# Study Problems: A Nanobody Against a Desulfovibrio Response Regulator

How does a binder hold a surface that is greasy in the middle and charged around the edges? This site poses that problem. Isoleucine and leucine side chains on the target's helices offer a water-shy patch, while glutamate, arginine, histidine and lysine surround it. A binder needs nonpolar side chains for the patch and suitable charges for the rim.

The target is a two-component system response regulator from Desulfovibrio, and the sequence shown may be one domain of it. Such proteins typically change activity when a partner kinase passes them a phosphate. The binder is a nanobody, a single antibody domain that binds mainly through three loops, CDR1 to CDR3. No laboratory measurement supports what follows; the structures and the outcomes are both computed.

Target sequence: MNHVASILLVEDERIIALEMKLHLQRLGYRVAASLSAGEQVLEQAAVLCPDLVLMDIMLAGSLDGIETVRRLRPACTAPVIFCTAYTDSETMLRARDVLPVAILTKPVDMEALRRAIREGLDPGAARP

Starting nanobody: QVQLVESGGGLVQAGGSLRLSCAASGYTSNITVSGWFRQAPGKEREGVAAMNWESGSALYADSVKGRFTISRDKGKNTVYLQMDSLKPEDTATYYCAALLALPDGLYKEQWGQGTQVTVSS

Co-folded model of the target and the binder:
Amino acid sequence: MNHVASILLVEDERIIALEMKLHLQRLGYRVAASLSAGEQVLEQAAVLCPDLVLMDIMLAGSLDGIETVRRLRPACTAPVIFCTAYTDSETMLRARDVLPVAILTKPVDMEALRRAIREGLDPGAARP
Amino acid sequence: QVQLVESGGGLVQAGGSLRLSCAASGYTSNITVSGWFRQAPGKEREGVAAMNWESGSALYADSVKGRFTISRDKGKNTVYLQMDSLKPEDTATYYCAALLALPDGLYKEQWGQGTQVTVSS
Repeated sequence: MNHVASILLVEDERIIALEMKLHLQRLGYRVAASLSAGEQVLEQAAVLCPDLVLMDIMLAGSLDGIETVRRLRPACTAPVIFCTAYTDSETMLRARDVLPVAILTKPVDMEALRRAIREGLDPGAARP
Repeated sequence: QVQLVESGGGLVQAGGSLRLSCAASGYTSNITVSGWFRQAPGKEREGVAAMNWESGSALYADSVKGRFTISRDKGKNTVYLQMDSLKPEDTATYYCAALLALPDGLYKEQWGQGTQVTVSS
């Protein structure tokens, strides 16, 4: 392969982050960083914009994943996939407003994740 | 309500082997994933292996693949990390961790106290 897609993983539970990172590596992706707070994302992704962001809605710190994406967009337009345990209508409306590639519910089905990543990395896909 | 206790750490020469154990006690029926993490002095804790509890299916960080093996004994509620071909870079405190499933699709991490592994060159 001439290019290994880089994924930023944002998840505050360390075991979930480890499991997800190892699955992504097994699928052939590079995990550029594994971060736990929206503030970290804003500091790092603006400098090192990845090919895709895999974002939990609930994060450590003061920002949730949705607000983090909203603030990230001016500096980095990488496609975003949300992973969340929360499926209430208010959270879903907020998440859809930032135009993610997909919203996956926890526990994440790894085949659904694989497909969502492939869709997000498709060169013909619309990007925000 | 779940307690994890690591054992089996120690001092070993480079190229040697150690087997770590992590005994789980308490209300263990909701453990879904077991994992091993390590932390060297002055560094952040990093994950080295994860295993689905029910199936035993395992995943490894690239830095340890082929040298470390995670496994479990369901009868003893114990998770193991077999560490072969050890390098000085493997020196760290090793932590056992478990992911507990909670109602409504939520999760909780449970951690052990850590066991020291020192690999001399």

Residues are counted straight along each chain, not by an antibody numbering scheme. In the starting model, Val33 (CDR1), Ala97 and Leu99 (CDR3) meet target Ile15, and Leu99 also meets Ile16. Ala50 and Leu59 (CDR2) cover Leu18 and the Leu22, His23, Arg26 stretch respectively. Leu106 touches Tyr86, and framework residues Phe37 and Trp111 reach Arg14. Each trial below is compared with the reference, the best design so far.

**Trial 1.** Problem: Leu59Ile, Leu99His and Glu109Gln are made together. Leu59 covers target Leu22, His23 and Arg26; Leu99 sits on Ile15 and Ile16; Glu109 lies near the like-charged Glu13, touches Arg14 and Ile15, and hydrogen-bonds to the backbone of both. What happens?
Solution: The predicted effect is strongly negative, and the reference stays. The model gives no reliable placement for the new side chains. One likely cost is polar His99 facing two isoleucines, but the three mutations are not separated.

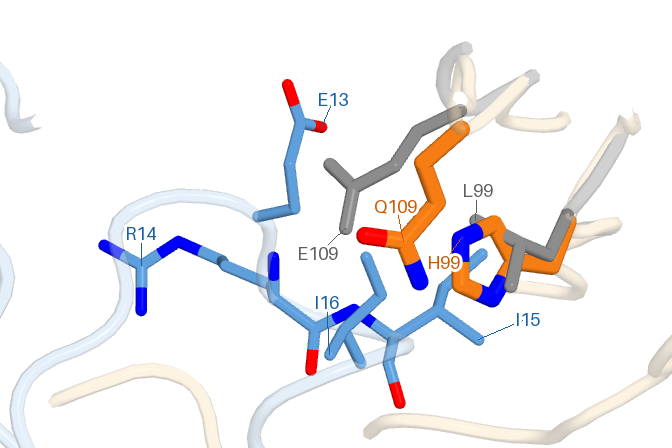
Glu109Gln and Leu99His, with the old side chains in gray, the new ones in orange and target Glu13, Arg14, Ile15 and Ile16 in blue; the variant is laid onto the earlier design's pose. Each close-up shows one of several predicted models, with close polar atoms joined by dashes; the text follows the consensus of the predictions, so the two can differ.

**Trial 2.** Problem: Ala58Val is made alone. Ala58, in CDR2, only grazes target Arg26. Does a larger nonpolar side chain help here?
Solution: It is predicted to be harmful, and Ala58 is kept. The variant has no dependable pose, so its contacts cannot be read. Val's extra bulk may be unwelcome at this spot.

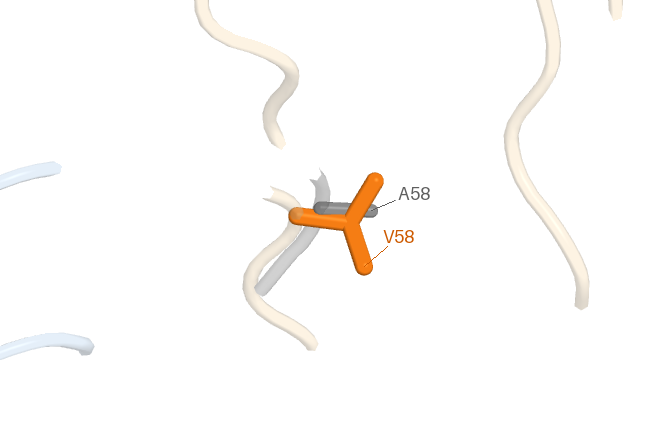
Ala58Val, laid onto the earlier design's pose, with no target residue close enough to be drawn.

**Trial 3.** Problem: Asn52Arg, Tyr107Leu and Glu109Ala are combined. Asn52 (CDR2) has no lasting target contact, Tyr107 (CDR3) rests on Ile16, and Glu109 has the contacts described in trial 1. What does the trio do?
Solution: The modelled interface improves greatly, and all three mutations enter the reference. Arg52 forms a salt bridge with target Glu19, and its side chain hydrogen-bonds to the backbone of Val108. Leu107 moves to Lys106, Ala109 keeps contact with Glu13, and Ala50 gains contact with Glu19. The likely reason is charge: a positive group now meets Glu19, and a negative one no longer faces Glu13. The trial does not divide the credit.

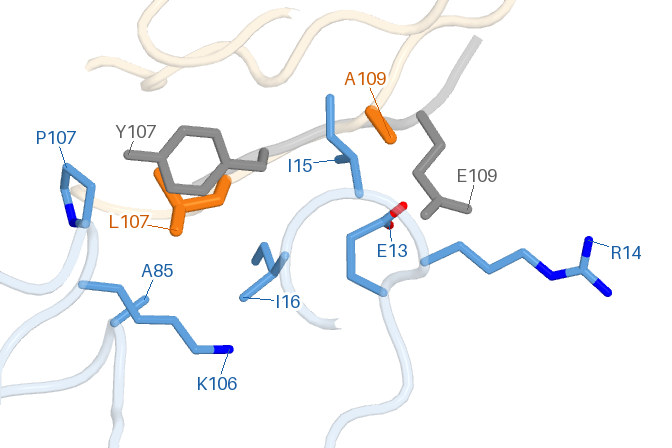
Glu109Ala and Tyr107Leu, shown with target Glu13, Arg14, Ile15, Ile16, Ala85, Lys106 and Pro107.

**Trial 4.** Problem: Val33Tyr, Arg52Ile and Leu106Trp are made together. Val33 touches Ile15 and Glu19, Arg52 holds Glu19 and the Val108 backbone, and Leu106 lies against Tyr86. Can bulkier, uncharged side chains take over?
Solution: A large predicted loss follows, and none of the three is kept. The model finds no trustworthy pose. Ile52 cannot pair with the charge of Glu19, which probably contributes, though the two aromatic mutations may also matter.

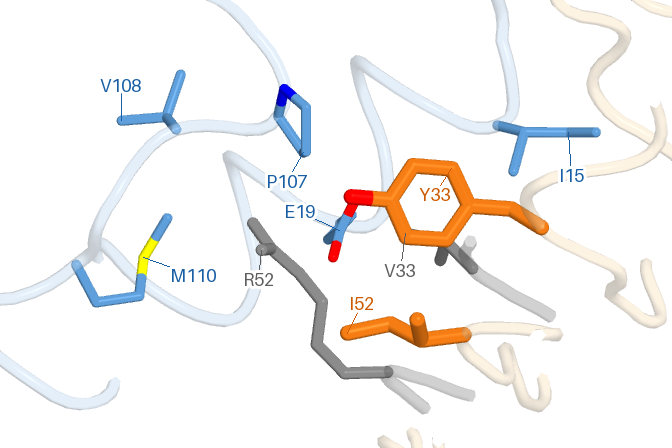
Val33Tyr and Arg52Ile, shown with target Ile15, Glu19, Pro107, Val108 and Met110.

**Trial 5.** Problem: Val33Met, Arg52Ile and Leu59Thr are tried. Val33 and Arg52 have the contacts given in trial 4, and Leu59 covers Leu22, His23 and Arg26. Which way does the prediction go?
Solution: The modelled interface deteriorates, and the reference is unchanged. The whole pose shifts. Met33 touches Ile15, Leu18 and Glu19, but Ile52 has no stable partner and Thr59 keeps only Leu22. Losing both the charge at 52 and nonpolar cover at 59 is a plausible cause.

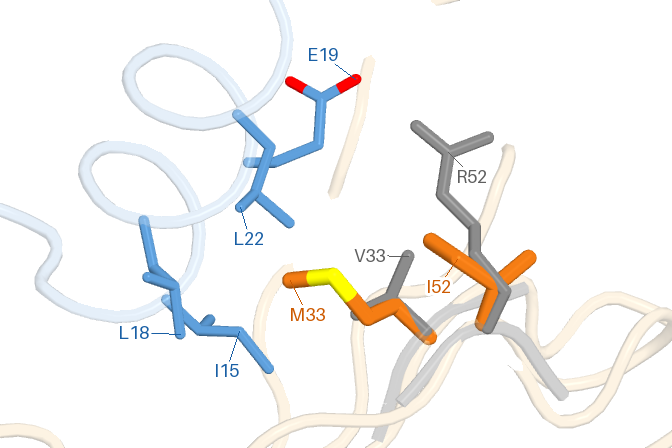
Val33Met and Arg52Ile, with the old binder laid onto the new pose and target Ile15, Leu18, Glu19 and Leu22 drawn.

**Trial 6.** Problem: Arg52Ala is made alone, removing the side chain that bridges to Glu19 and bonds to the Val108 backbone. How much does that one side chain matter?
Solution: It is predicted to diminish binding severely, so Arg52 stays. No reliable pose is available for Ala52. Because nothing else changes, the loss can be assigned to this position, and it fits the need for a positive charge near Glu19.

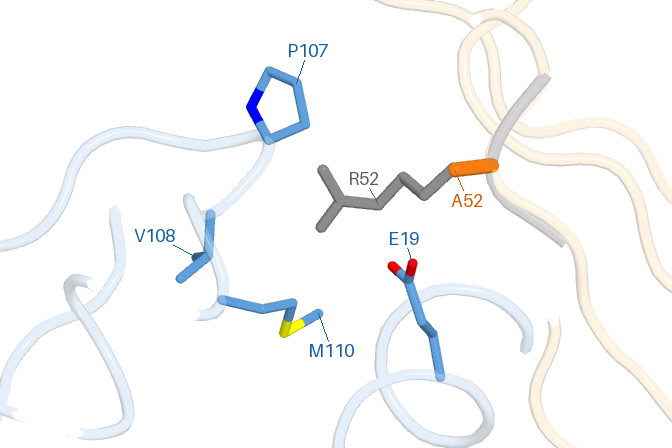
Arg52Ala, laid onto the earlier design's pose, with target Glu19, Pro107, Val108 and Met110.

**Trial 7.** Problem: Arg52Phe, Leu59Ile and Leu107Phe are combined. Arg52 holds Glu19 and Val108, Leu59 covers Leu22, His23 and Arg26, and Leu107 rests on Lys106. Can aromatic bulk replace the charge?
Solution: The predicted effect is strongly negative, and nothing is carried forward. Again the pose is too uncertain to read. Phe52 is large but uncharged, so it cannot restore the salt bridge; the shares of the other two mutations remain unknown.

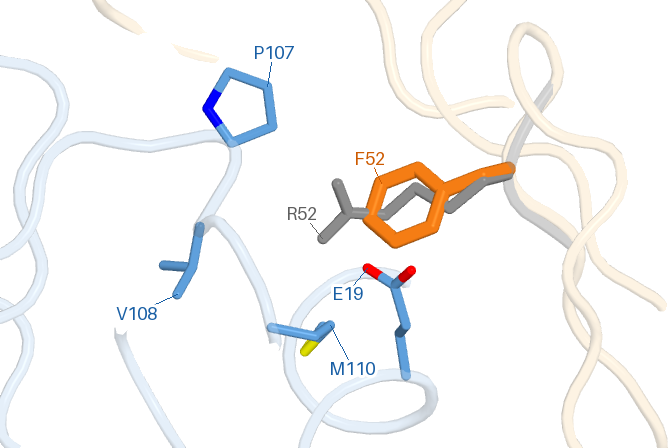
Arg52Phe, laid onto the earlier design's pose, with target Glu19, Pro107, Val108 and Met110.

**Trial 8.** Problem: Leu59Met, Leu99Lys and Gly105Arg are made together. Leu59 covers Leu22, His23 and Arg26, Leu99 sits on Ile15 and Ile16, and Gly105 just brushes Ala85. Does added positive charge pay off?
Solution: The trio is predicted to be harmful, and the reference holds. Lys99 gains a salt bridge with Glu13 but gives up Ile15. Met59 loses Arg26, Arg105 finds no steady partner, and Leu107 leaves Lys106. A new charge pair apparently does not repay the lost nonpolar contact.

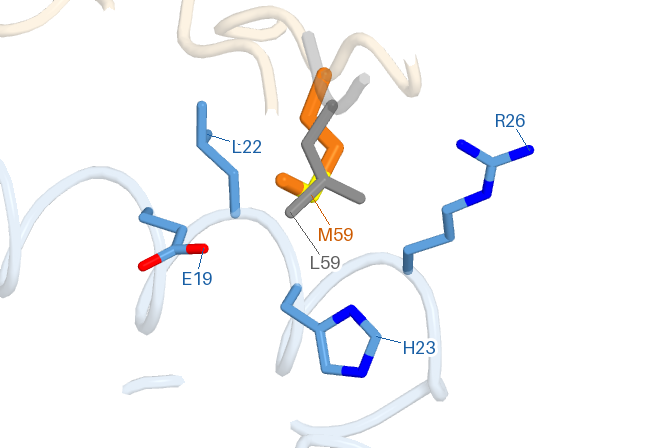
Leu59Met, shown with target Glu19, Leu22, His23 and Arg26.

**Trial 9.** Problem: Val33Ile is made alone. Val33 touches Ile15 and Glu19, and the mutation adds a single carbon. Is that enough to matter?
Solution: It is predicted to be helpful, and Ile33 joins the reference. The contacts listed are the same two, Ile15 and Glu19. Slightly more nonpolar surface beside Ile15 is a reasonable explanation, and here the gain belongs to one mutation.

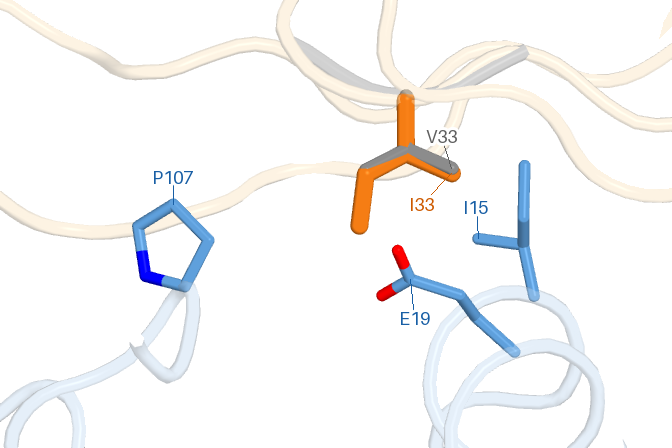
Val33Ile, shown with target Ile15, Glu19 and Pro107.

**Trial 10.** Problem: Thr32Trp, Ala98Leu and Ala109His are combined. Thr32 (CDR1) rests on Pro107, Ala98 lightly meets Ile15, and Ala109 touches Glu13. Do larger side chains strengthen the site?
Solution: A large predicted loss results, and all three are dropped. Trp32 reaches Ile16, Lys106 and Pro107, and His109 hydrogen-bonds to Glu13. Meanwhile Ile33 loses Glu19, and Leu99 trades Ile15 for Glu13. The added bulk may disturb its neighbors, but the contacts do not fully explain so large a drop.

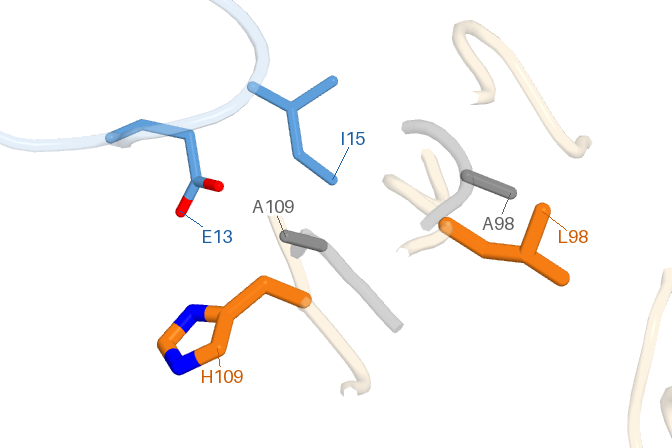
Ala109His and Ala98Leu, shown with target Glu13 and Ile15.

**Trial 11.** Problem: Ile33Leu, Ser34Asp and Leu59Asn are tried. Ile33 touches Ile15 and Glu19, Ser34 skims Ile15, and Leu59 covers Leu22, His23 and Arg26. Where does this lead?
Solution: The modelled interface deteriorates, and the reference remains. Leu33 and Asp34 keep their predecessors' contacts. Asn59 hydrogen-bonds to Arg26 but loses His23, and Thr32 leaves Pro107. Polar Asn is probably a poorer cover for Leu22, although the mutations are not separated.

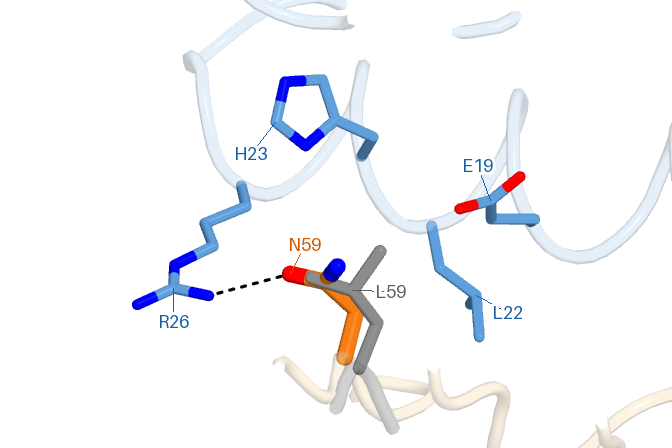
Leu59Asn, shown with target Glu19, Leu22, His23 and Arg26.

**Trial 12.** Problem: Thr32Ile, Ser57Ile and Ala58Gly are made together. Thr32 rests on Pro107, Ser57 has no stable target contact, and Ala58 only grazes Arg26. What is the combined effect?
Solution: The trio is predicted to boost binding, and all three mutations are carried forward. Ile32 still meets Pro107, Ile57 lightly touches Arg26, and Gly58 touches nothing steadily. A less polar side chain against Pro107 may help, but the contacts change little and the credit stays shared.

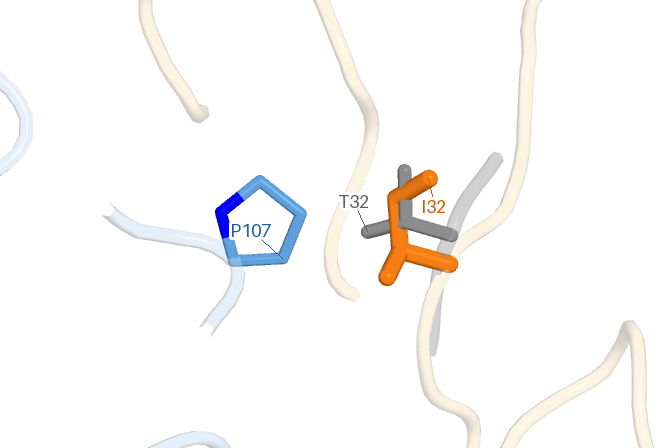
Thr32Ile, shown with target Pro107.

**Trial 13.** Problem: Ser34Leu, Ala50Leu and Leu99Phe are combined. Ser34 skims Ile15, Ala50 touches Leu18 and Glu19, and Leu99 sits on Ile15 and Ile16. Does more nonpolar bulk tighten the center?
Solution: The predicted effect is strongly negative, and the reference is kept. The model cannot place the variant dependably. Three enlargements at once may overfill the site, but which one matters most is unknown.

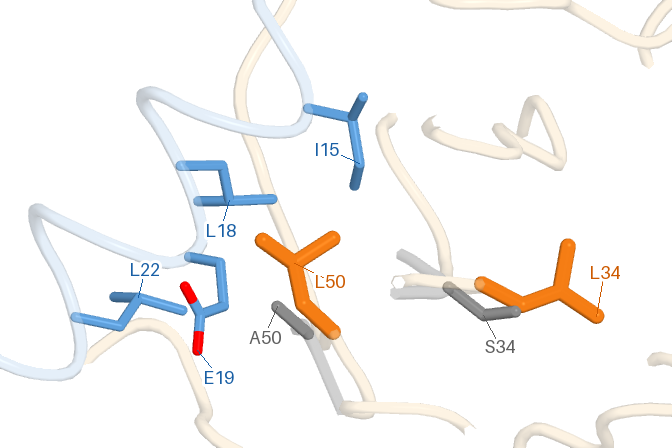
Ala50Leu and Ser34Leu, laid onto the earlier design's pose, with target Ile15, Leu18, Glu19 and Leu22.

**Trial 14.** Problem: Gly35Ser, Leu59Ala and Leu107Trp are tried. Gly35 skims Ile15, Leu59 covers Leu22, His23 and Arg26, and Leu107 rests on Lys106. Can Trp107 make up for a smaller residue 59?
Solution: A predicted loss is the answer, and no mutation is retained. Trp107 adds Ile16 to Lys106, and Ser35 brushes Leu18 as well as Ile15. Ala59, however, keeps only Leu22, and Ala109 loses Glu13. The small Ala probably leaves the helix less covered.

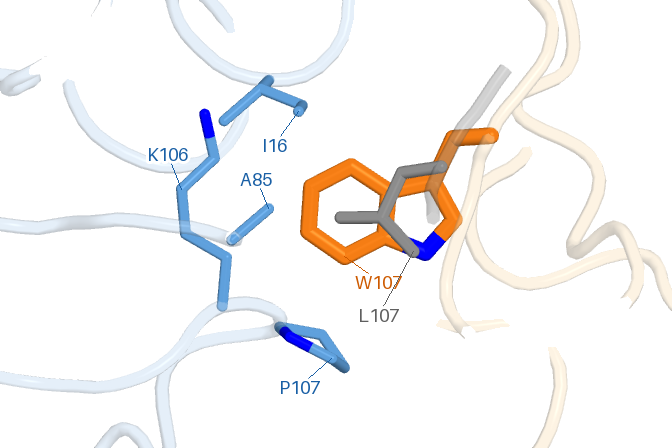
Leu107Trp, shown with target Ile16, Ala85, Lys106 and Pro107.

**Trial 15.** Problem: Ile57Val, Ala98Gly and Ala109Met are made together. Ile57 lightly touches Arg26, Ala98 lightly meets Ile15, and Ala109 touches Glu13. Does a longer residue 109 help?
Solution: The set is predicted to be harmful, and the reference stands. Met109 reaches Glu13, Arg14 and Ile15, while Val57 and Gly98 keep their light contacts. Ala97 loses Ile15. That may contribute, but the contacts leave the result largely unexplained.

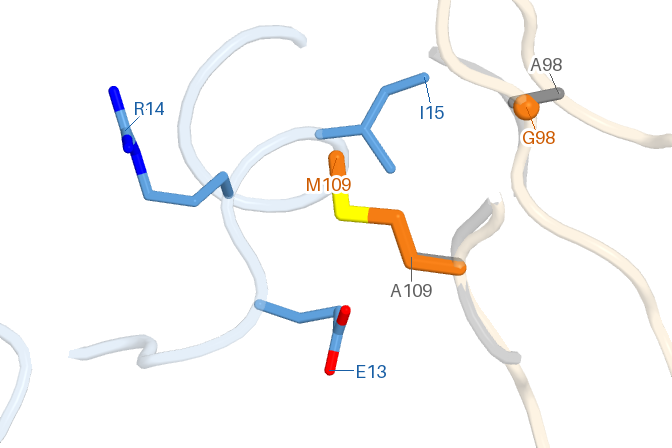
Ala109Met and Ala98Gly, shown with target Glu13, Arg14 and Ile15.

**Trial 16.** Problem: Leu59Pro, Ala98Ser and Leu107Ile are combined. Leu59 covers Leu22, His23 and Arg26, Ala98 lightly meets Ile15, and Leu107 rests on Lys106. How well are these swaps tolerated?
Solution: The modelled interface deteriorates sharply, and the reference does not change. Pro59 keeps Leu22 and His23 but not Arg26, Ser98 has no steady contact, and Ala97 loses Ile15. Ile107 still meets Lys106. Reduced nonpolar contact is a likely factor, though the size of the loss is not accounted for.

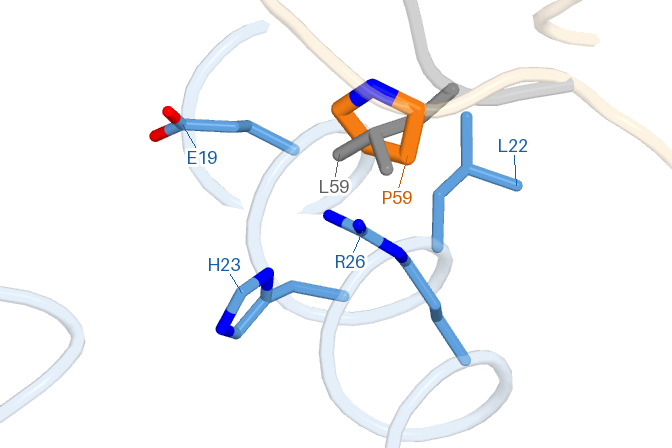
Leu59Pro, shown with target Glu19, Leu22, His23 and Arg26.

**Trial 17.** Problem: Ser34Phe, Ala50Thr and Leu99Tyr are tried. Ser34 skims Ile15, Ala50 touches Leu18 and Glu19, and Leu99 sits on Ile15 and Ile16. Do two aromatic rings improve matters?
Solution: A large predicted loss follows, and all three are set aside. Tyr99 even adds Glu13, while Phe34 and Thr50 keep the old contacts. The backbone hydrogen bond from binder Arg45 to target Arg14 disappears. The contacts alone do not explain a drop of this size.

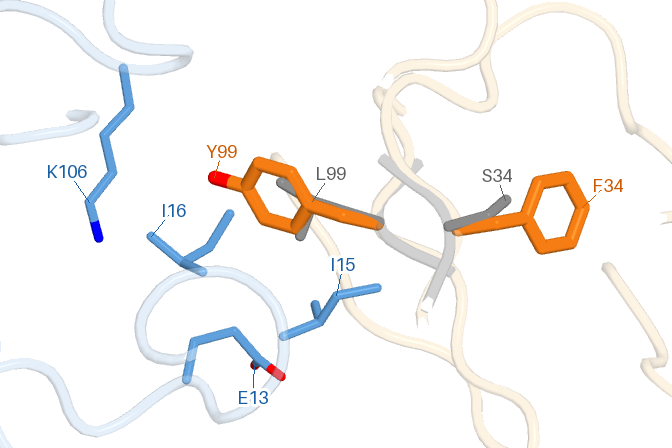
Leu99Tyr and Ser34Phe, shown with target Glu13, Ile15, Ile16 and Lys106.

**Trial 18.** Problem: Ile33Arg, Ala50Tyr and Leu99Phe are made together. Ile33 touches Ile15 and Glu19, Ala50 touches Leu18 and Glu19, and Leu99 sits on Ile15 and Ile16. Could a second arginine near Glu19 help?
Solution: The combination is predicted to diminish binding greatly, and the reference survives. No dependable pose emerges. A charged Arg33 is probably a poor match for Ile15, but the two bulky aromatics may share the blame.

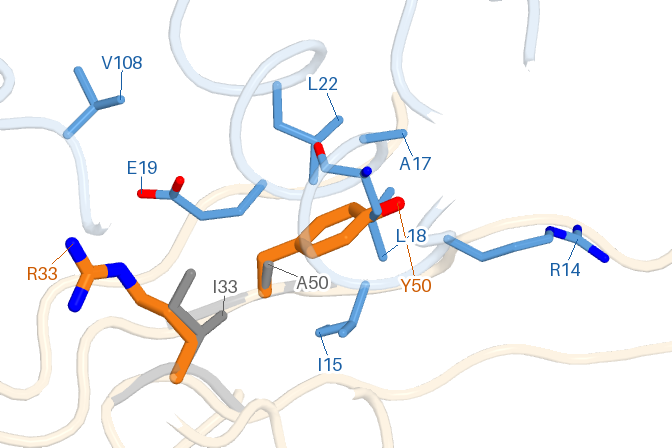
Ile33Arg and Ala50Tyr, laid onto the earlier design's pose, with target Arg14, Ile15, Ala17, Leu18, Glu19, Leu22 and Val108.

The overall best is therefore the reference set in trial 12. It carries Thr32Ile, Val33Ile, Asn52Arg, Ser57Ile, Ala58Gly, Tyr107Leu and Glu109Ala, and is predicted to be far better than the start.

Final nanobody: QVQLVESGGGLVQAGGSLRLSCAASGYTSNIIISGWFRQAPGKEREGVAAMRWESGIGLYADSVKGRFTISRDKGKNTVYLQMDSLKPEDTATYYCAALLALPDGLLKAQWGQGTQVTVSS

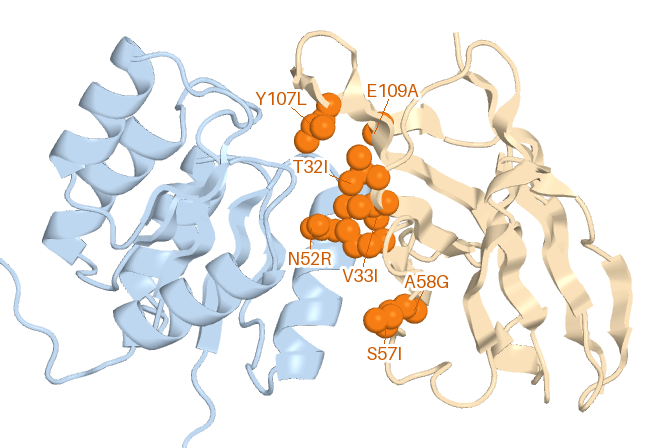
The whole final complex, with the target in pale blue, the binder in pale orange and the side chains that differ from the start as orange spheres.

What does this target want from a binder? The predictions favor a positive charge at position 52, where Arg meets Glu19 and the Val108 backbone. This is the firmest lesson, because Arg52Ala fails alone and Ile and Phe appear only in losing sets. At 33 they favor a mid-sized nonpolar residue against Ile15: Ile beats Val in a direct test, while Tyr, Met, Leu and Arg appear only in losing combinations.

Leu59 over Leu22, His23 and Arg26, and Leu99 over Ile15 and Ile16, are best left alone. Every set that replaces either one loses, though neither is tested by itself. The same caution applies to small Ala50 beside Leu18 and Glu19, and to Leu107 on Lys106. Ala109 near Glu13 is favored over the original Glu within a winning set, and Gln, His and Met there bring no gain. Ile32 against Pro107 also arrives in a winning set, and position 58 seems to prefer a small residue.

The things to avoid are negative charge facing Glu13, polar or charged groups over the isoleucines, and extra bulk in the tight central positions. A new hydrogen bond or salt bridge is no guarantee of a predicted gain if nonpolar cover is lost to make it.